Engineer: The site on this target poses a mixed problem. It is largely nonpolar, built from alanines, a leucine, a proline and a phenylalanine, so it rewards greasy packing. Yet it also exposes backbone that wants hydrogen-bond partners, and lysine, arginine and glutamate sit among the nonpolar residues. A binder has to cover the first without burying the second unsatisfied. The target is UPF0235 protein GGD90_000738, a bacterial protein, and the binder is a nanobody.

Target sequence: MAEWLDAVAGGCLLTLHIQPGAKKSEVVGVHGDALKIRLAAPPVDGRANEALIAFLATRLGLPKSALTLKSGQSSRRKRIEVSGAPADAESRLLGG
Starting binder sequence: QVQLQESGGGLVQAGGSLRLSCAKSGRTSSSYNTGWFRQAPGKEREFVAAIMRSDGSTNYADSVKGRFTILRDKGMNTAYLQMNSLEPEDTAVYYCAAYRLGRDPEGNEEFWGQGTQVTVSS

Predicted complex (target, then binder):
Amino acid sequence: MAEWLDAVAGGCLLTLHIQPGAKKSEVVGVHGDALKIRLAAPPVDGRANEALIAFLATRLGLPKSALTLKSGQSSRRKRIEVSGAPADAESRLLGG
Amino acid sequence: QVQLQESGGGLVQAGGSLRLSCAKSGRTSSSYNTGWFRQAPGKEREFVAAIMRSDGSTNYADSVKGRFTILRDKGMNTAYLQMNSLEPEDTAVYYCAAYRLGRDPEGNEEFWGQGTQVTVSS
Repeated sequence: MAEWLDAVAGGCLLTLHIQPGAKKSEVVGVHGDALKIRLAAPPVDGRANEALIAFLATRLGLPKSALTLKSGQSSRRKRIEVSGAPADAESRLLGG
Repeated sequence: QVQLQESGGGLVQAGGSLRLSCAKSGRTSSSYNTGWFRQAPGKEREFVAAIMRSDGSTNYADSVKGRFTILRDKGMNTAYLQMNSLEPEDTAVYYCAAYRLGRDPEGNEEFWGQGTQVTVSS
């Protein structure tokens, strides 16, 4: 449906644009073919990635182990696979 | 500090049913969400189902939705996975997890059981 959310076998793939260094973590909205997220984390590769996975896990109600960074370890454009994504994943991420 | 013990696995024919149990013990064991994962030979561990501590809401992987049901007892120390209409593709080691979701990134914890084997023969 949304360009930033693709169905894959066993879940979905999220395409994200990440802005670290924010005061709080929040979904900003659609940014091109990606979902833009501000993160309350320093712009340090490991910390930003950990914060992103924890943020998404909480929004989706899943354990962190259900989410895998597939690409963009050192990039603001990231792809994360969600194993067993809930049917309402899009609305959970957009509306909170 | 949370210990998990799965039980109820075994051999079952396709179309059959099994109920898995996950007993949680330890300090504050009832304060965690419960999830089930599985890992088939040669594959990555995958999410199956979860139930939220706060309101009892559930999430399911698409591959099991409509066939599997996650339940918990009133004390929230035991969770169950009722598996109906089992298929050979459901063959895996099933793991129970206890997890907590934090508002901050550091608040997410996960604890895991040792797993129980489910084998579905055709």

Analyst: Both chains are numbered sequentially from their first residue. The structures and the outcomes alike are computed by structure prediction; no experiment confirms any of them. In the starting model, the binder's Phe37 and Phe47 pack around the target's Leu62, Pro63 and Ser65, while its third loop, CDR3, supplies most of the other contacts. That starting binder is the first template.

Engineer: The first design has two CDR3 edits: lysine in place of Leu101 and lysine in place of Glu110. Leu101 packs on the target's Thr58 and Gly61. Glu110 packs on Pro63 and hydrogen-bonds to Ser65 and to the backbone of Lys64 and Ser65. What's the binding verdict?

Analyst: Unfavorable: much weaker binding is predicted, so the template stays. The model no longer places the binder with confidence, so no new contacts can be read. A likely factor is charge, since Lys110 would bring a positive group near the target's Lys64 where a negative one was. The two edits can't be separated.

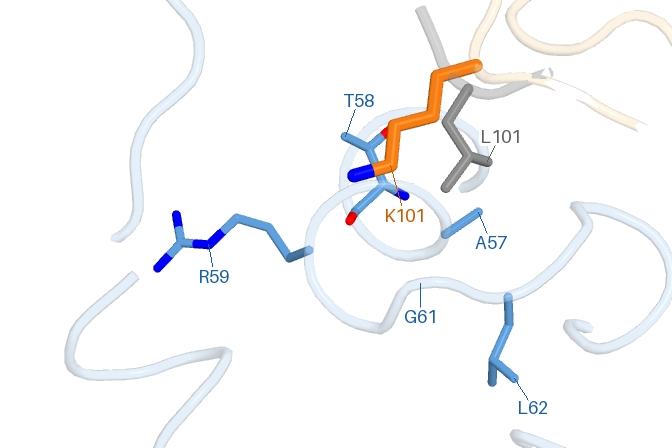
Lysine in place of binder Leu101, laid onto the earlier design's pose, near target residues Thr58, Gly61 and Leu62; old side chain gray, new one orange, target residues blue. Dashes in these pictures mark polar contacts in a single prediction; the text goes by what most predictions agree on, which may be fewer bonds.

Engineer: The same two positions again, from the same template: phenylalanine in place of Leu101 and arginine in place of Glu110. The old contacts are those just described. Does this variant lose or gain affinity?

Analyst: It loses affinity in the prediction, again by a large margin, and the template is unchanged. The binder's placement is uncertain once more. Position 101 is now nonpolar, but position 110 is still positive beside Lys64, which may be the shared difficulty. The larger ring at 101 could also contribute.

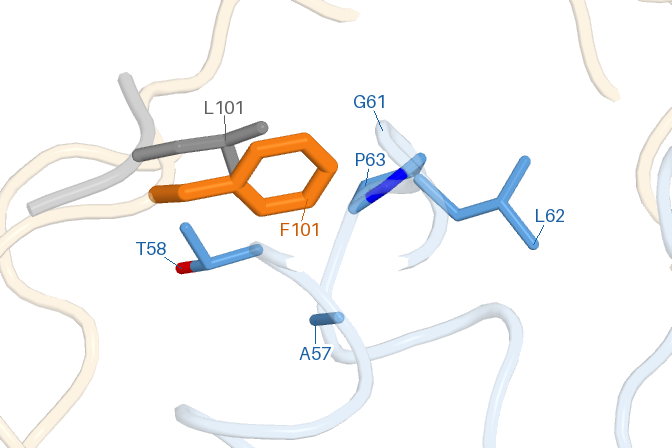
Phenylalanine in place of binder Leu101, laid onto the earlier design's pose, with the target's Thr58, Gly61, Leu62 and Pro63.

Engineer: Next, two neighbors in CDR3: serine in place of Gly102 and leucine in place of Arg103. Gly102 makes a hydrogen bond from its own backbone to the target's Thr58. Arg103 has no lasting contact with the target. Is predicted binding worse or better?

Analyst: Better, by a plain margin, so Ser102 and Leu103 enter the template. Leu103 now packs on the target's Phe55 and Thr58, while Ser102 only grazes Ala54 and Thr58. Nearby, Leu101 adds packing on Ala57 and Pro105 on Glu50. A nonpolar side chain plausibly suits the surface by Phe55 better than a charged one, though the edits arrive together.

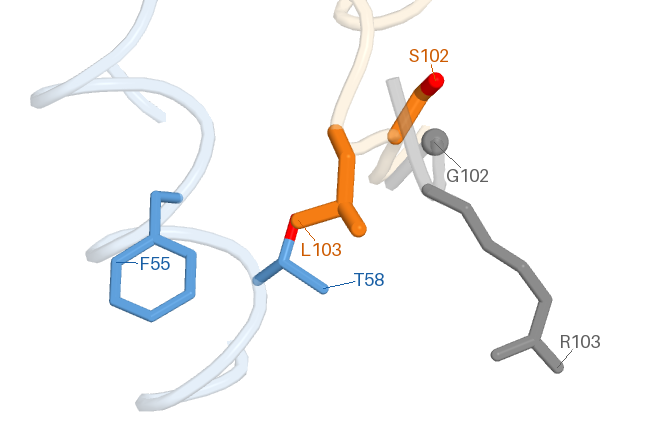
Leucine in place of binder Arg103 and serine in place of Gly102, with the target's Phe55 and Thr58.

Engineer: On that template, leucine replaces Tyr99 and isoleucine replaces Leu101. Tyr99 packs on the target's Leu62 and Pro63, and its side chain hydrogen-bonds to the backbone of Gly61. Leu101 packs on Ala57, Thr58 and Gly61. Does the binder bind better?

Analyst: No, much worse by prediction, and the template stands. No dependable placement emerges. Leucine can still pack, but it has no hydroxyl to hydrogen-bond with Gly61 and no aromatic ring, a likely cost at position 99. How much the isoleucine matters is unclear.

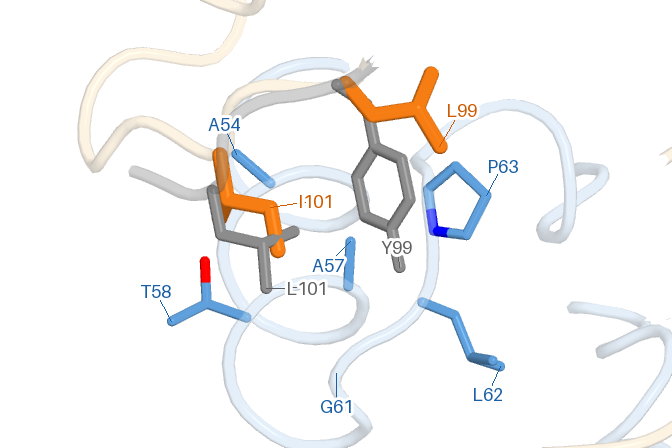
Isoleucine in place of binder Leu101 and leucine in place of Tyr99, laid onto the earlier design's pose, with the target's Ala57, Gly61, Leu62 and Pro63.

Engineer: This design pairs a CDR2 edit, lysine in place of Asn59, with isoleucine in place of Tyr99. In the template, the side chains of both Asn59 and Tyr99 hydrogen-bond to the backbone of the target's Gly61, and Tyr99 also packs on Leu62 and Pro63. What's the verdict?

Analyst: Unfavorable: the prediction is much weaker binding, and nothing is carried forward. The model can't settle the binder on the site. Isoleucine, like leucine before it, lacks tyrosine's polar group and ring. Lysine also puts a charge where a neutral side chain sat, so the blame can't be assigned to one edit.

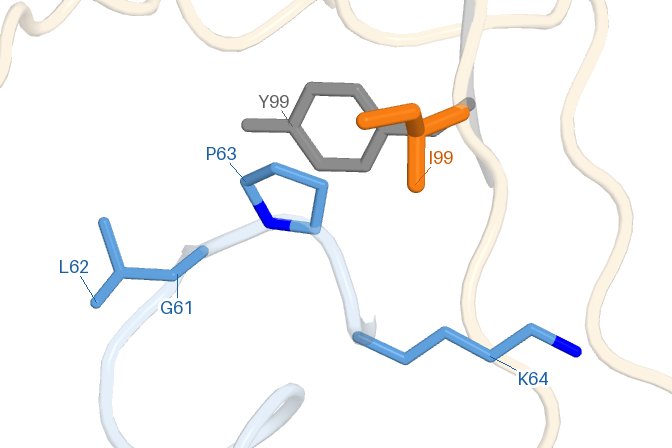
Isoleucine in place of binder Tyr99, laid onto the earlier design's pose, with the target's Gly61, Leu62 and Pro63.

Engineer: Now arginine in place of Leu103, restoring the starting residue there, with aspartate in place of Glu110. Leu103 packs on the target's Phe55 and Thr58. Glu110 packs on Pro63, Lys64 and Ser65 and hydrogen-bonds to Ser65 and to the backbone of Lys64 and Ser65. Does the variant gain or lose affinity?

Analyst: It is predicted to lose affinity, plainly but not drastically; the template keeps Leu103 and Glu110. Arg103 has no stable contact, and Asp110 retains only the hydrogen bond to Ser65. Leu101 also drops Ala57, while Asn59 picks up packing on Pro86. Aspartate keeps the negative charge but is shorter, which may explain its reduced contacts.

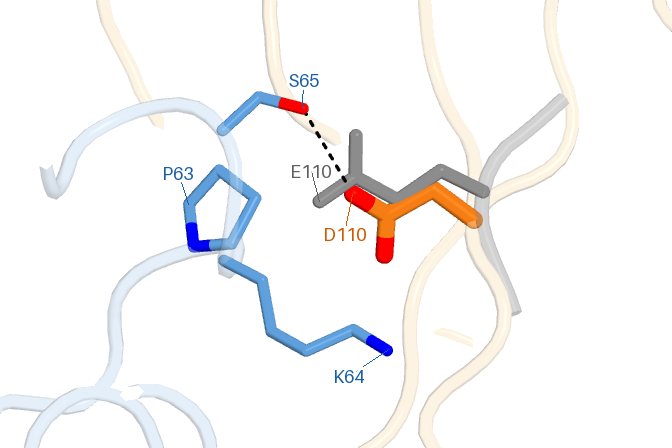
Aspartate in place of binder Glu110, with the target's Pro63, Lys64 and Ser65.

Engineer: Back to the middle of the site: aspartate in place of Tyr99 and phenylalanine in place of Leu101. Tyr99 still covers Leu62 and Pro63 and bonds to the Gly61 backbone; Leu101 packs on Ala57, Thr58 and Gly61. Is binding worse or better?

Analyst: Worse, and by a large predicted margin, so the template is retained. The binder's position is left unresolved. Aspartate is small and charged, a poor substitute for an aromatic ring against leucine and proline. Phenylalanine at 101 may add to the trouble, but this design can't show it.

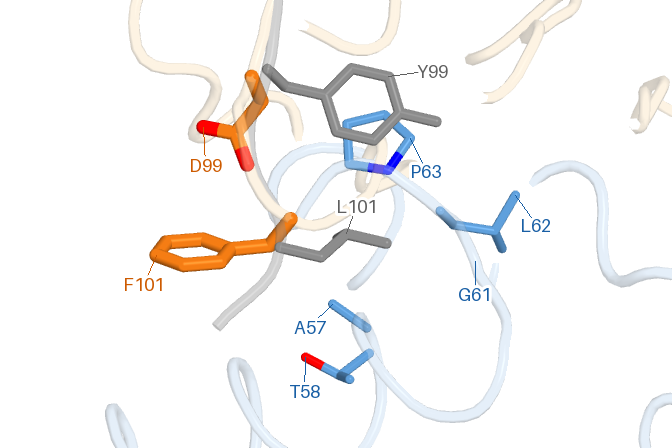
Phenylalanine in place of binder Leu101 and aspartate in place of Tyr99, laid onto the earlier design's pose, with the target's Thr58, Gly61, Leu62 and Pro63.

Engineer: What if position 99 keeps a hydroxyl but loses the ring? This design has serine in place of Tyr99 and isoleucine in place of Leu101, with the same old contacts at both positions. Does it bind the target better?

Analyst: No, it is expected to bind much worse, and the template doesn't change. Again there is no trustworthy arrangement to read contacts from. Serine has a hydroxyl but little bulk, so it probably can't replace tyrosine's cover over Leu62 and Pro63. The isoleucine remains a confounder.

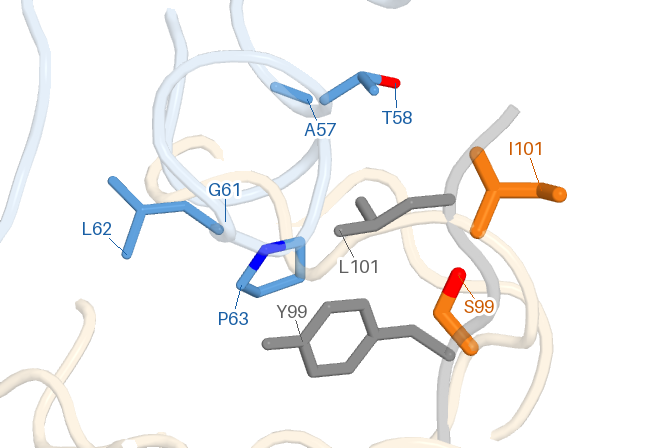
Isoleucine in place of binder Leu101 and serine in place of Tyr99, laid onto the earlier design's pose, with the target's Thr58, Gly61, Leu62 and Pro63.

Engineer: The next edits lie in different loops: arginine in place of Met52 in CDR2, and aspartate in place of Gly107 in CDR3. Met52 only brushes the target's Gly61, and Gly107 has no lasting contact. What's the binding verdict?

Analyst: Favorable: much stronger binding is predicted, and Arg52 and Asp107 join the template. The arginine side chain hydrogen-bonds to the backbone of Gly61 and packs on that residue. Asp107 still touches nothing steadily. Elsewhere, Asn59 now hydrogen-bonds to the backbone of Gly84 and Pro105 packs on Ala51, while Leu101 loses Ala57 and Asn108 loses Lys64. Arginine's longer, polar side chain probably helps, but the contacts can't exclude a role for Asp107.

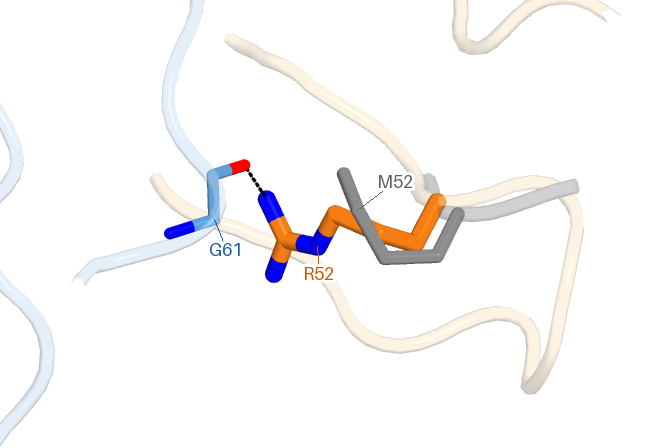
Arginine in place of binder Met52, with the target's Gly61.

Engineer: With that template, glutamate replaces Tyr99 and aspartate replaces Leu101. Tyr99 has its usual packing on Leu62 and Pro63 and its bond to the Gly61 backbone; Leu101 now packs on Thr58 and Gly61. Does affinity rise or fall?

Analyst: It falls sharply in the prediction, and the template is kept. The model offers no firm placement. Two negative side chains replace two that pack on the target, and burying charge against a largely nonpolar surface is likely unfavorable. Which substitution costs more is unknown.

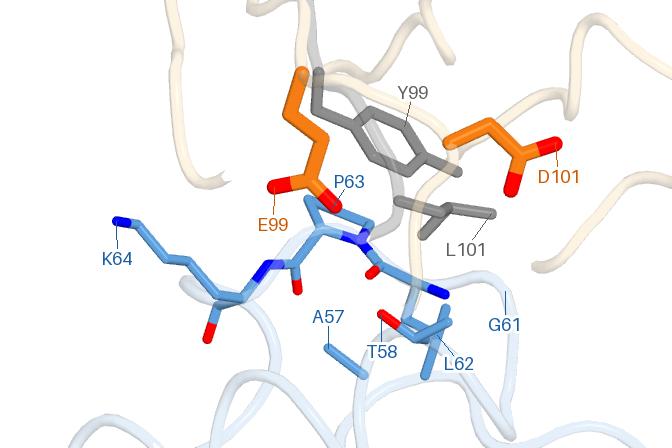
Glutamate in place of binder Tyr99 and aspartate in place of Leu101, laid onto the earlier design's pose, with the target's Thr58, Gly61, Leu62 and Pro63.

Engineer: This one edits the new arginine: proline in place of Arg52, along with threonine in place of Glu110. Arg52 bonds to the Gly61 backbone and packs there. Glu110 packs on Lys64 and Ser65 and hydrogen-bonds to Ser65 and to the backbone of both. Is predicted binding worse or better?

Analyst: Worse, by a large margin; Arg52 and Glu110 stay in the template. Here the complex can still be read. Pro52 merely skims Gly61, Thr110 has only slight contact with Lys64, and Asn108 loses its packing on Ala54. The likely reason is the loss of hydrogen bonds at both edited positions, though their shares can't be divided.

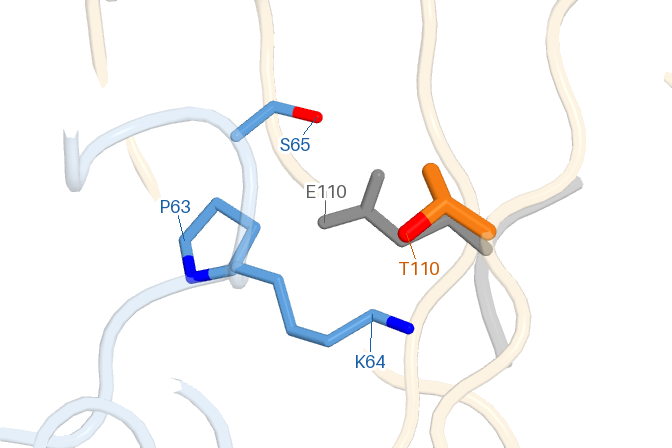
Threonine in place of binder Glu110, with the target's Pro63, Lys64 and Ser65.

Engineer: Next, tyrosine in place of Ser102 and histidine in place of Glu110. Ser102 bonds through its own backbone to the target's Thr58, and Glu110 has the Lys64 and Ser65 contacts just described. Does the binder bind better?

Analyst: No, much worse according to the prediction, so neither edit is carried forward. The predicted placement is too uncertain to interpret. Tyrosine is far bulkier than serine and may not fit there, while histidine lacks glutamate's negative charge. Either could matter.

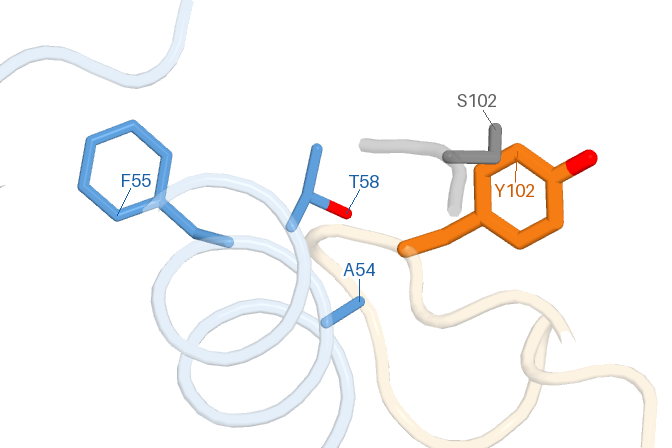
Tyrosine in place of binder Ser102, laid onto the earlier design's pose, with the target's Ala54, Phe55 and Thr58.

Engineer: Isoleucine returns in place of Tyr99, now with alanine in place of Pro105. Tyr99's contacts are unchanged, and Pro105 packs on the target's Glu50, Ala51 and Ala54. What's the verdict?

Analyst: Unfavorable: much weaker binding is predicted, and the template holds. The model gives no reliable fit. Isoleucine again lacks the hydroxyl and ring, and alanine offers less packing surface than proline. With both changed, the cost of the alanine alone can't be told.

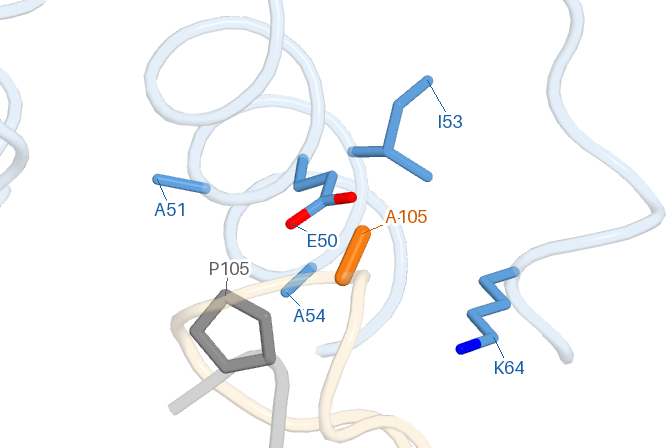
Alanine in place of binder Pro105, laid onto the earlier design's pose, with the target's Glu50, Ala51 and Ala54.

Engineer: Now alanine in place of Ser29 in CDR1 and methionine in place of Leu103 in CDR3. Ser29 has no stable contact with the target; Leu103 packs on Phe55 and Thr58. Does this variant gain or lose affinity?

Analyst: It gains affinity, plainly, in the prediction, so Ala29 and Met103 become part of the template. Met103 packs on the same two residues as leucine did, Ala29 still touches nothing steadily, and Asn108 loses Ala54. The contacts don't explain the gain. They show only that another nonpolar side chain is accepted beside Phe55.

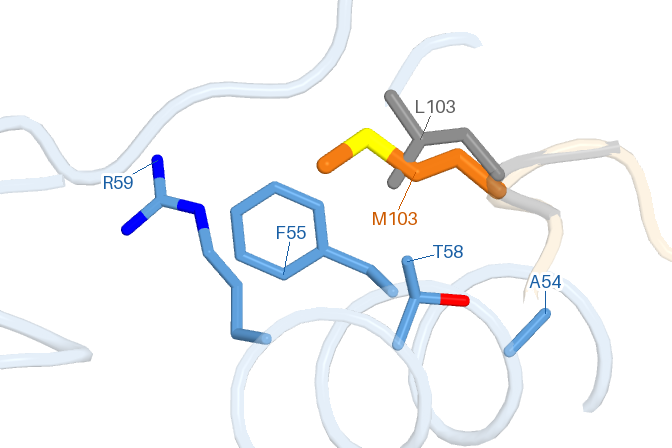
Methionine in place of binder Leu103, with the target's Phe55 and Thr58.

Engineer: On the updated template, lysine replaces Tyr99 and proline replaces Leu101. Tyr99 packs on Leu62 and Pro63 and bonds to the Gly61 backbone, while Leu101 packs on Thr58 and Gly61. Is binding worse or better?

Analyst: Worse, by a large predicted margin, and the template is unaltered. No settled binding arrangement appears. Lysine is long and polar-ended but has no aromatic ring to lay against Leu62 and Pro63, a plausible weakness. Proline may also disturb the loop, and the two effects are inseparable here.

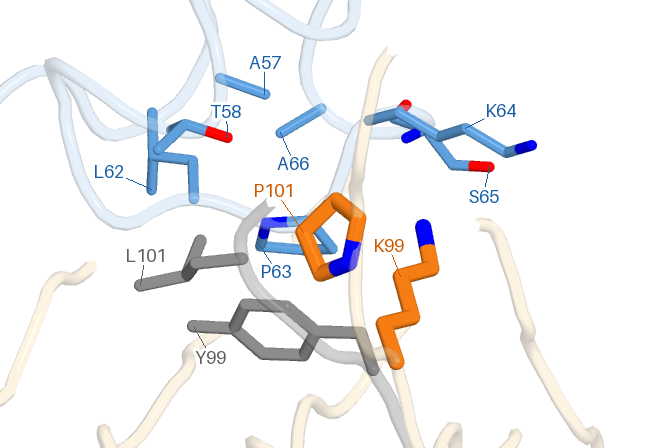
Proline in place of binder Leu101 and lysine in place of Tyr99, laid onto the earlier design's pose, with the target's Thr58, Leu62, Pro63 and Lys64.

Engineer: This design swaps in aspartate for Pro105 and lysine for Glu110. Pro105 packs on Glu50, Ala51 and Ala54; Glu110 holds Lys64 and Ser65 through packing and hydrogen bonds. Does it bind the target better?

Analyst: No, much worse is the prediction, and both original residues remain in the template. The binder can't be positioned confidently. Each edit would bring like charges together, Asp105 near the target's Glu50 and Lys110 near its Lys64, which is a likely problem. Their separate costs are unknown.

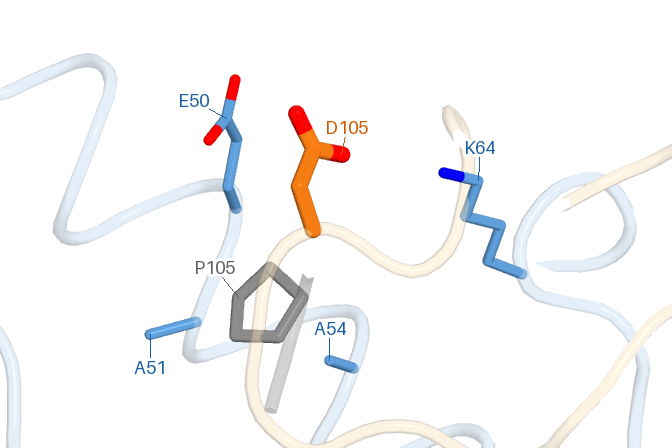
Aspartate in place of binder Pro105, laid onto the earlier design's pose, with the target's Glu50, Ala51 and Ala54.

Engineer: Two modest-looking edits follow: aspartate in place of Asn59 and asparagine in place of Ser102. Asn59 packs on the target's Leu62 and its side chain bonds to the Gly84 backbone. Ser102 bonds from its own backbone to Thr58. What's the binding verdict?

Analyst: Unfavorable: binding is predicted to be much weaker, and the template stays put. The placement is lost. Aspartate is close to asparagine in size but charged, so charge may be what this spot resists. Asparagine at 102 is also larger than serine, leaving the cause shared or uncertain.

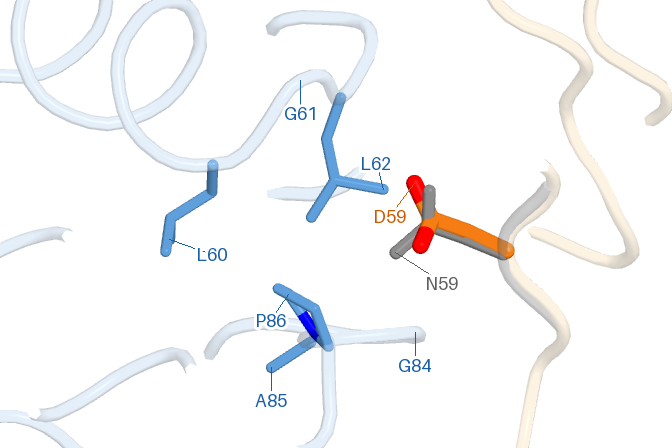
Aspartate in place of binder Asn59, laid onto the earlier design's pose, with the target's Leu62, Gly84 and Pro86.

Engineer: Both edits now fall in CDR2: glutamate in place of Arg52 and leucine in place of Asn59. Arg52 bonds to the Gly61 backbone and packs there; Asn59 packs on Leu62 and bonds to the Gly84 backbone. Does affinity go up or down?

Analyst: Down, by a large predicted margin, so the template is unchanged. Glu52 makes no steady contact. Leu59 packs on Leu62 and Pro86 but can't hydrogen-bond through its side chain. Phe37 gains Ala66 and the Phe47 backbone bonds to Ser83, while the binder's Glu44 lies near the target's like-charged Glu81. Extra packing apparently doesn't repay the lost hydrogen bonds.

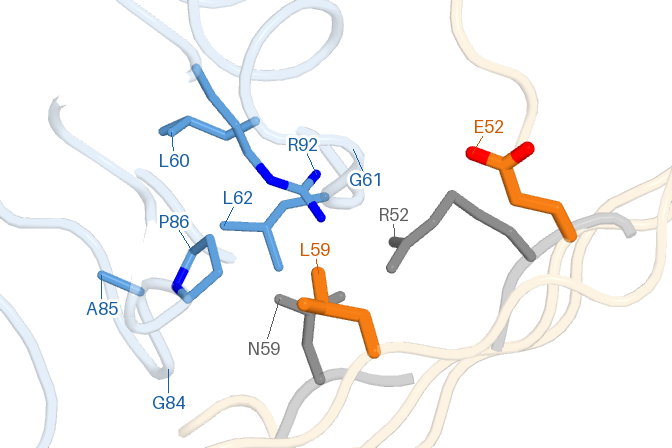
Leucine in place of binder Asn59 and glutamate in place of Arg52, with the target's Gly61, Leu62, Gly84 and Pro86.

Engineer: Glutamate again takes the place of Arg52, this time with isoleucine in place of Leu101. Arg52 has its Gly61 contacts, and Leu101 packs on Thr58 and Gly61. Is binding worse or better?

Analyst: Worse, again by a large margin in the prediction, and neither edit is kept. Ile101 packs on the same residues as leucine, but Glu52 hardly meets Gly61. Asn59 loses its bond to Gly84, Tyr99 its bond to Gly61, and Pro105 its packing on Ala54; Asn108 gains packing and a hydrogen bond on Lys64. Losing arginine's hydrogen bond is the likelier cause, though isoleucine isn't cleared.

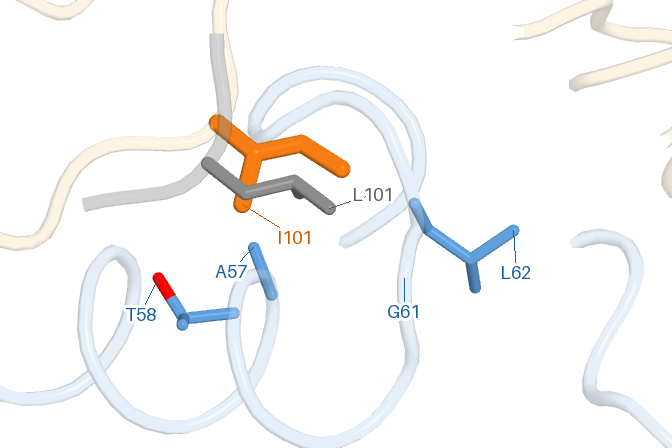
Isoleucine in place of binder Leu101, with the target's Ala57, Thr58 and Gly61.

Engineer: Which design ends up best overall?

Analyst: The template that carries Ala29, Arg52, Ser102, Met103 and Asp107. It is predicted to bind far more strongly than the starting binder, with a confident modelled interface.

Final binder sequence: QVQLQESGGGLVQAGGSLRLSCAKSGRTASSYNTGWFRQAPGKEREFVAAIRRSDGSTNYADSVKGRFTILRDKGMNTAYLQMNSLEPEDTAVYYCAAYRLSMDPEDNEEFWGQGTQVTVSS

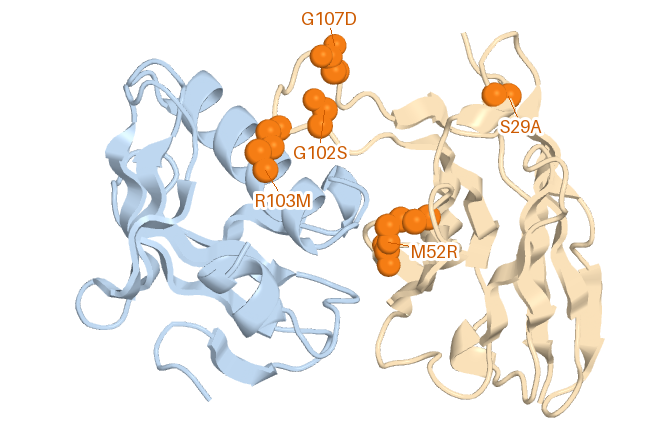
The whole final complex, target pale blue and binder pale orange, with the side chains that differ from the start as orange spheres.

Engineer: What, then, does this target want from a binder?

Analyst: The predictions favor a tyrosine at 99, whose ring covers Leu62 and Pro63 while its hydroxyl reaches the Gly61 backbone. Aliphatic, small and charged replacements all fare much worse, though always beside a second edit. At 52 they favor arginine bonded to Gly61; proline and glutamate both lose that bond.

At 110 they favor glutamate, with the length and negative charge to hold Lys64 and Ser65. Positive residues there are best avoided, and aspartate keeps only part of the contact. At 59, a neutral polar asparagine is favored over charged or purely greasy side chains. At 103, a nonpolar leucine or methionine suits Phe55 and Thr58.

Leucine at 101, proline at 105 and a small residue at 102 are also worth keeping, with less certainty, because their replacements never appear alone. Phe37 and Phe47 supply steady framework packing but are never edited, so their importance is untested. The same caution covers Ala29 and Asp107: they come with gains, yet no contact explains what they add.